The target is the putative carboxylesterase BioH from Oxalobacter.

Target sequence: MTTLAFWHGWGISPDVFTPFITELKKDVPDNIHFKAMTLPGYDGMPLPSGNPCEIWVDAMMKNITGPVILCGWSMGAILAMSAALRYPDRIDRLILFGATPCFVEKPDWKNAVSFLTGHQFRTDVENDMHRTLRHFVSLFNHQDKNARNIVRQLLALPVSPLPVLEAGLDYLAGMDLRSQVADIHQKTLLIHGAFDPLMPVEAARWLARTLPDATLHILPDVAHAPFLSQPVQCATLVKEFLNQ

Starting minibinder: NRRQIFFELMYDVLRDNNDDDEDEDDDFIIEFAEYDDDFSDFFLSSDSDNYDEFKRYLSDRYDRFRRRYRRRRR

Modelled complex:
Amino acid sequence: MTTLAFWHGWGISPDVFTPFITELKKDVPDNIHFKAMTLPGYDGMPLPSGNPCEIWVDAMMKNITGPVILCGWSMGAILAMSAALRYPDRIDRLILFGATPCFVEKPDWKNAVSFLTGHQFRTDVENDMHRTLRHFVSLFNHQDKNARNIVRQLLALPVSPLPVLEAGLDYLAGMDLRSQVADIHQKTLLIHGAFDPLMPVEAARWLARTLPDATLHILPDVAHAPFLSQPVQCATLVKEFLNQ
Amino acid sequence: NRRQIFFELMYDVLRDNNDDDEDEDDDFIIEFAEYDDDFSDFFLSSDSDNYDEFKRYLSDRYDRFRRRYRRRRR
Repeated sequence: MTTLAFWHGWGISPDVFTPFITELKKDVPDNIHFKAMTLPGYDGMPLPSGNPCEIWVDAMMKNITGPVILCGWSMGAILAMSAALRYPDRIDRLILFGATPCFVEKPDWKNAVSFLTGHQFRTDVENDMHRTLRHFVSLFNHQDKNARNIVRQLLALPVSPLPVLEAGLDYLAGMDLRSQVADIHQKTLLIHGAFDPLMPVEAARWLARTLPDATLHILPDVAHAPFLSQPVQCATLVKEFLNQ
Repeated sequence: NRRQIFFELMYDVLRDNNDDDEDEDDDFIIEFAEYDDDFSDFFLSSDSDNYDEFKRYLSDRYDRFRRRYRRRRR
């Protein structure tokens, strides 16, 4: 029995995966157990103190038994790549939606969105969380063909506590996997929206060139949530990948 | 990347107008983005780095859209 585990993004409930998992279950092998997992601090889960880079991966991996295929979205995709590096014998394959090796800008890395980990955005989250998250969710779906439906789905999900949101921004600000991506030997499927404003398409192309064994699909008219925008197409790609 | 600069630009415009947040329901921002589609296409195809001029222009468009949105919703 192989677990297909789903790791969500910053500020978004694991329930975001429910419609996509429903679509996947229509025609997948019986030996796959689907598990939408909760990141540390979300839905009442403990938020461990200390460096989140390894501690969060270890906490997530404790709740999975047997062989694992990791599906990560956004921050969850960065966590999934970290997990593949740390647990290479446990993780069979990766499926990454809206991924980047490094969320923040560096002198040699312009494929990034640094202001979301900066002081002003953190202050906005602290002072007016619900409005700030509404702006964030609406804007990261800009120009997506299905933006209205996606935003309504996302805004219906529960809001995370402030300390959890702050810890996630600290994680995103601190993570840079670029020097380690070439060591991720697991077969990897990358699915990315052409219009993604948070994780530029160029970051996905960089991942596809650097990962030893990767396939990249760039979806037209799709922004940061490909599995919400095009669930049937994404499910087809994932099913084909699972049969390889 | 121009899409990321545009995200930040839109965010700044929305944040700077938060004293009128009573108009911002779940549909407001999506409808503003649809109203602003010509500017989105122009900005994304442009090489210009004049962030402050783009922000002022987009703030004027935001104000016009908000007034139209209020009248339609009354």

All the structures and outcomes described here come from computation, and none reflects a measured affinity.

Binder residue M10, in helix 1, rests against the target's L139, so what does the aromatic mutation M10F do? It is predicted to be neutral, and the starting sequence remains the working design. The ring meets the same leucine, which suggests that either hydrophobic side chain can cover it.

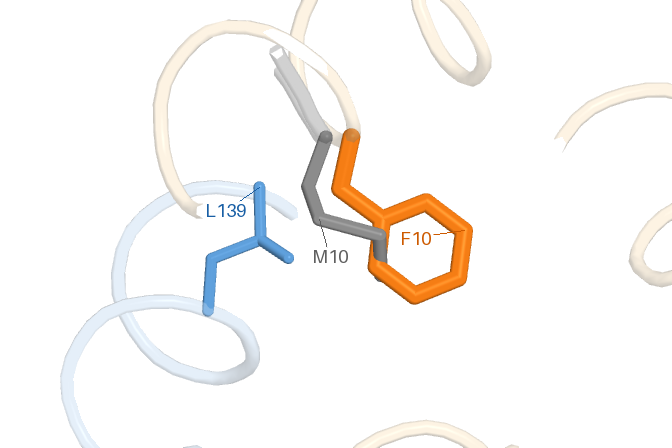
M10F beside L139, with the old side chain in gray, the new one in orange and the target residue in blue. Throughout, dashed lines are the polar contacts of just the one model drawn; the discussion ignores those that don't recur across predictions.

What about Q4W, when this helix 1 glutamine hydrogen-bonds to the backbone of target A112 and also touches V113 and P200? Predicted binding is weaker, so Q4 stays. Tryptophan reaches target V113, F115 and L198 but gives up A112 and P200, and its hydrophobic surface probably cannot make up for the glutamine's fit.

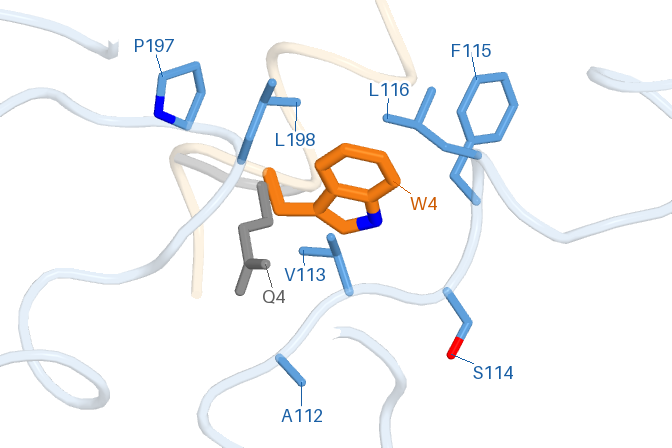
Q4W among target residues including A112, V113, F115 and L198.

In helix 2, the binder's D26 lies against target L155. Does lengthening it with D26E matter? Predicted binding is essentially unchanged, and the mutation is not kept. Glutamate has the same charge and still touches L155.

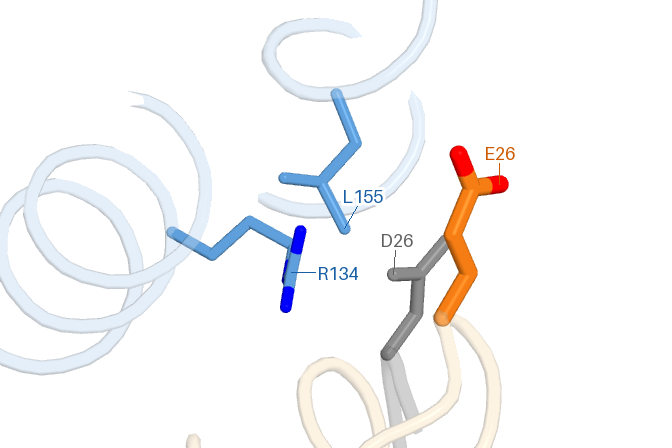
D26E with target R134 and L155.

Binder R15, in helix 1, touches target Q120 and forms a salt bridge with D124. How does R15H fare? The mutation is predicted to be neutral and is left behind. Histidine contacts target D124 and T132 and hydrogen-bonds to H135, perhaps offsetting the lost salt bridge.

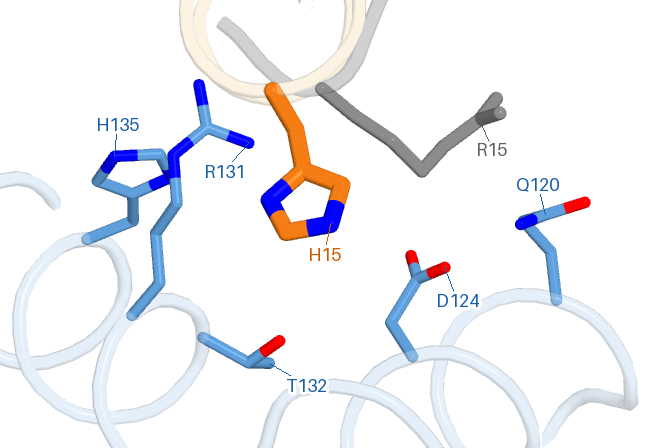
R15H near target Q120, D124, T132 and H135.

The binder's F7 projects from helix 1 among target F115, L116, F136, L139, F140, P197 and L198. What follows from F7K? The result is a large predicted loss, and F7 is retained. Lysine hydrogen-bonds to target H142 but keeps only P197 of the old partners, while binder R3 and F6 also lose contacts. A charged group is probably a poor match for this hydrophobic pocket.

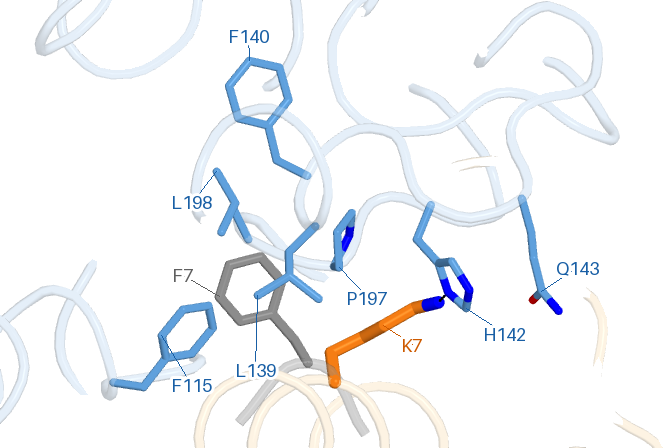
F7K with target residues including F115, L139, F140, H142 and P197.

Binder E31, in helix 2, makes a salt bridge with target R148. What happens when E31M removes the charge? Predicted binding holds steady, as does the working design. Methionine only grazes R148, so this bridge seems dispensable, possibly because binder E34 pairs with the same arginine.

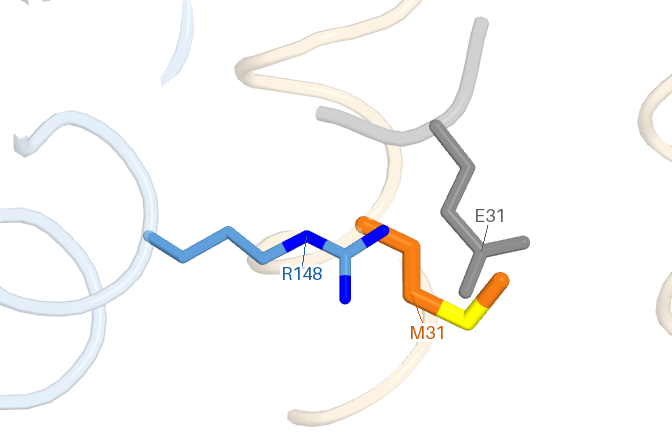
E31M beside target R148.

Back in helix 1, what does F6D do to a binder whose F6 leans on target H142? It is predicted to weaken binding and is discarded. Aspartate merely brushes target P197, and the neighbouring binder F7 loses touch with target F115 and L116. The ring at position 6 may help seat the helix.

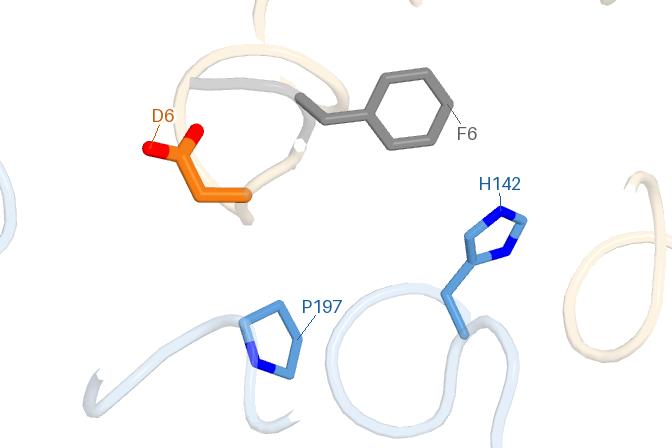
F6D with target H142 and P197.

Binder Y11, also in helix 1, nestles against target F115, F121, T132, H135 and L139 and hydrogen-bonds to D124. How does Y11E compare? Predicted binding is far weaker, so Y11 stays. The glutamate cannot be placed reliably, leaving its contacts unknown. Plausibly, it both removes aromatic packing and brings a negative charge toward the target's acidic D124.

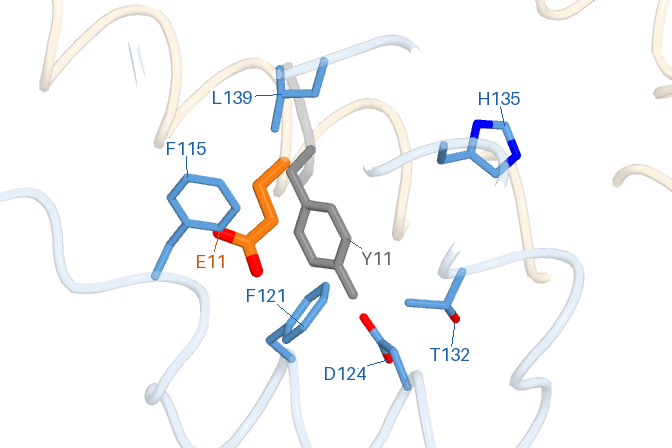
Y11E with target F115, F121, D124, T132, H135 and L139.

From a binder loop, E24 forms a salt bridge with target R131, a hydrogen bond to H135 and a backbone hydrogen bond to R134. What is the effect of E24W? It is predicted to be neutral and is not adopted. Tryptophan keeps the backbone bond and lies against R131 and H135, so packing may substitute for the polar interactions.

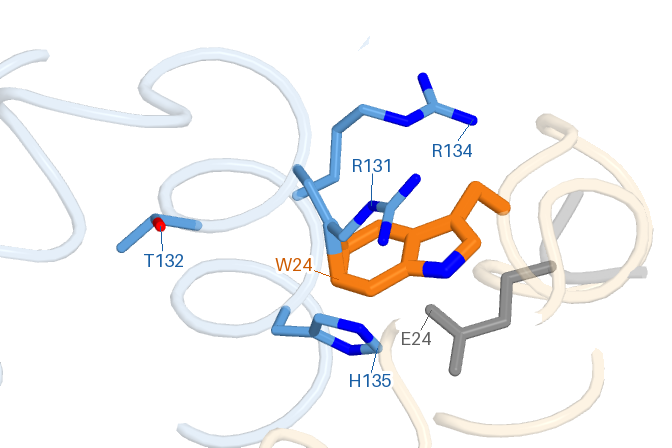
E24W near target R131, R134 and H135.

The binder's F42, in helix 3, has no lasting contact with the target. Does adding a hydroxyl through F42Y change anything? Predicted binding is much the same, and F42 remains. Tyrosine finds no steady partner either, as expected for a position outside the interface.

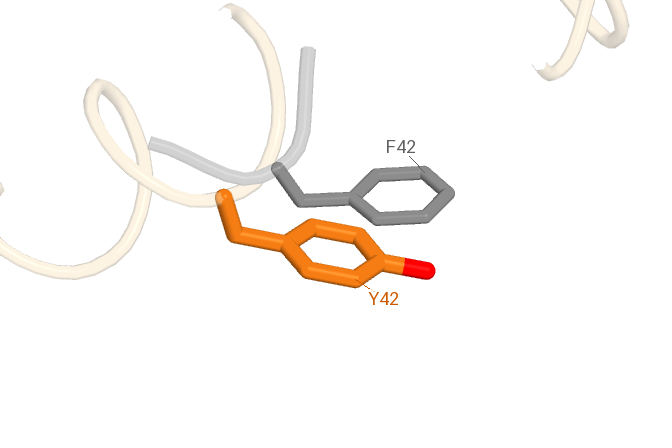
F42Y, with no target residue close enough to draw.

Early in helix 1, binder R3 hydrogen-bonds to target Q143 and rests on F195 and P197. Where does R3H lead? It is predicted to strengthen binding, and this mutant becomes the working design. Histidine keeps the F195 and P197 contacts without the hydrogen bond. A compact, mostly uncharged ring may suit these nonpolar residues better, though the contacts alone do not establish why.

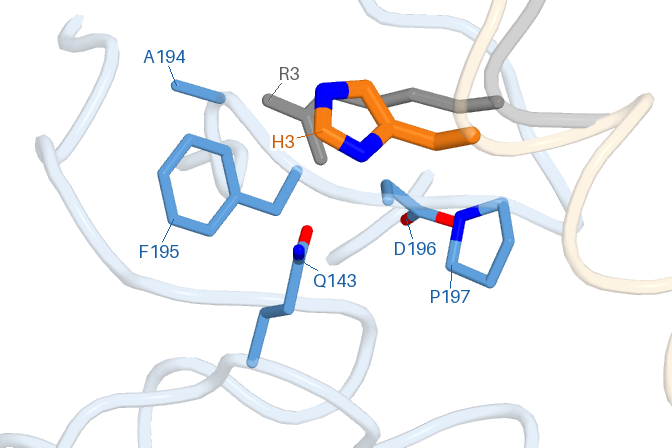
R3H with target residues including Q143, F195 and P197.

In this working design, the binder's terminal N1 hydrogen-bonds to target E202. What does N1S bring? There is a predicted gain, and the working design now carries N1S+R3H. Serine has no persistent target contact, while binder D37 gains a hydrogen bond to target H142 and binder F32 leaves target L139. The benefit may be indirect, since local contacts do not explain it.

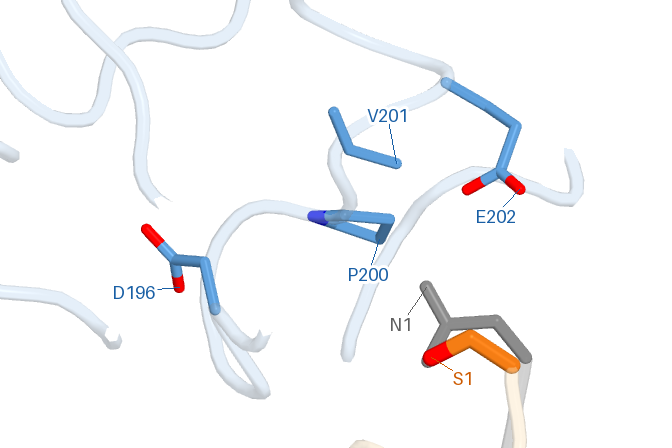
N1S near target D196, P200, V201 and E202.

Binder Q4 still bonds to the backbone of target A112, and now touches V113, P197 and P200. How does Q4R do? It is predicted to diminish binding and is dropped. Arginine preserves the hydrogen bond but loses V113 and P197, and binder F7 parts from target F115 and L116. Taken with Q4W, this suggests that larger side chains fit poorly here, with or without the bond.

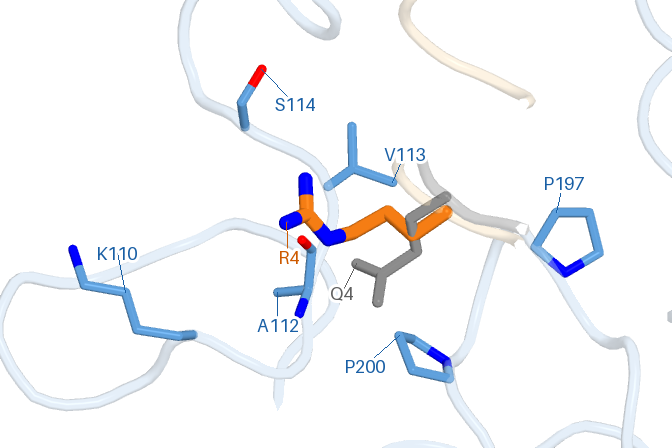
Q4R with target residues including A112, V113, P197 and P200.

The binder's loop residue N18 lies against target R131 and hydrogen-bonds to it. What comes of introducing a negative charge with N18D? Predicted binding hardly moves, and N18 is kept. Aspartate makes only glancing contact with R131, a reminder that nearby opposite charges need not form a salt bridge.

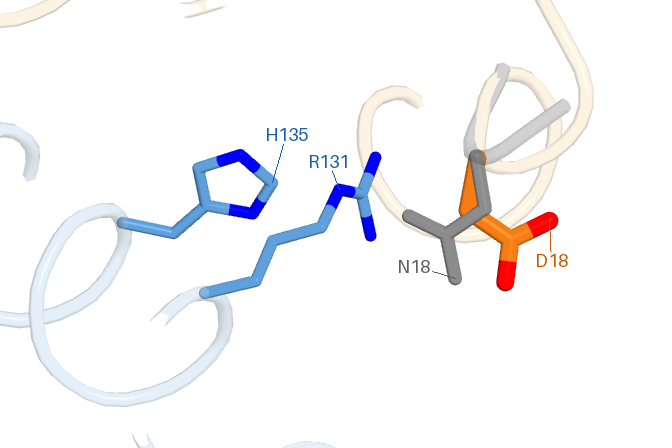
N18D with target R131 and H135.

In another binder loop, D37 hydrogen-bonds to target H142. What if D37R reverses its charge? The mutation is predicted to be deleterious and is set aside. Arginine just skims target Q143 and D144. Losing the H142 bond may account for the result, along with lost packing at binder F6, F7 and A33.

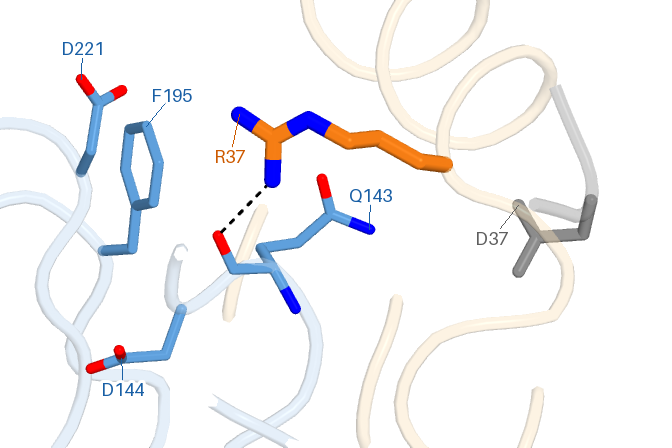
D37R near target Q143, D144, F195 and D221, with the old binder overlaid on the new pose.

Binder E34, in helix 2, sits against target R148 in a salt bridge. How does the shorter side chain of E34D perform? The change is predicted to be neutral, so E34 stays. Aspartate maintains both the contact and the bridge, suggesting that either length can reach this flexible arginine.

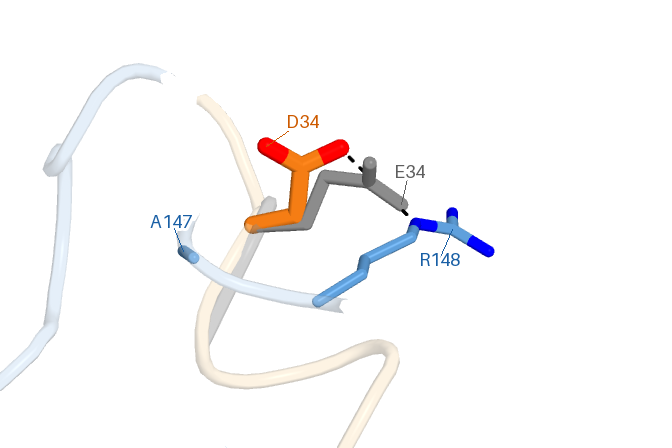
E34D beside target A147 and R148.

Next door, binder A33 touches target S138 and makes backbone hydrogen bonds to S138 and H142. What does A33L do? Predicted binding is weaker, and alanine is retained. Leucine contacts target L139 and H142, but the backbone bonds disappear, and binder D21 ends up near the like-charged target D128. The added bulk probably prevents a close approach and shifts the binder.

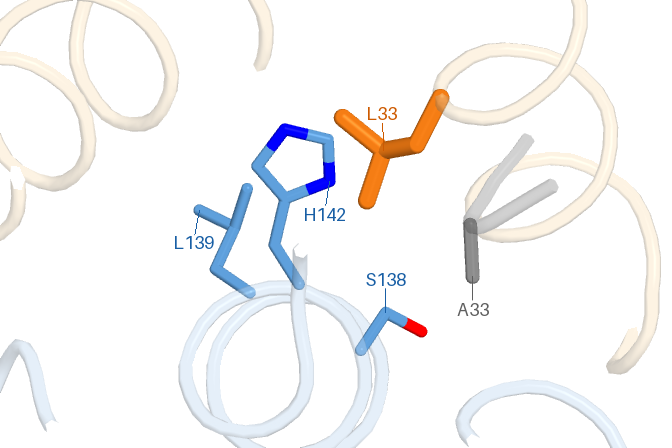
A33L with target S138, L139 and H142, the old binder superimposed on the new pose.

The best design overall is N1S+R3H, with a confidently modelled interface and far stronger predicted binding than the start.

Final sequence: SRHQIFFELMYDVLRDNNDDDEDEDDDFIIEFAEYDDDFSDFFLSSDSDNYDEFKRYLSDRYDRFRRRYRRRRR

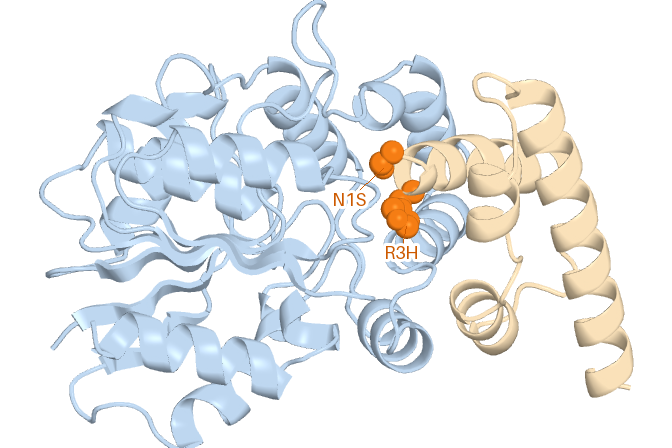
The final complex, with the target in pale blue, the binder in pale orange and the side chains changed by N1S+R3H as orange spheres.

For this target, the predictions favor a binder anchored by two aromatic residues on helix 1. F7 fills the hydrophobic pocket around target F136, L139, F140 and L198, while Y11 combines ring packing with a hydrogen bond to target D124. The charged replacements tried at these positions bring the largest predicted losses. Nearby in the binder, the predictions prefer phenylalanine to aspartate at 6, glutamine to tryptophan or arginine at 4, histidine to arginine at 3, and serine to asparagine at 1.

Facing target S138 and H142, the predictions favor a small alanine at binder position 33 and a hydrogen-bonding aspartate at 37. Binder positions 10, 15, 18, 24, 26, 31, 34 and 42 each tolerate the one mutation tried, even where it removes a salt bridge, but offer no predicted gain. The changes to avoid are charge in place of the aromatic rings at 6, 7 and 11, extra bulk at 4 or 33, and arginine at 37.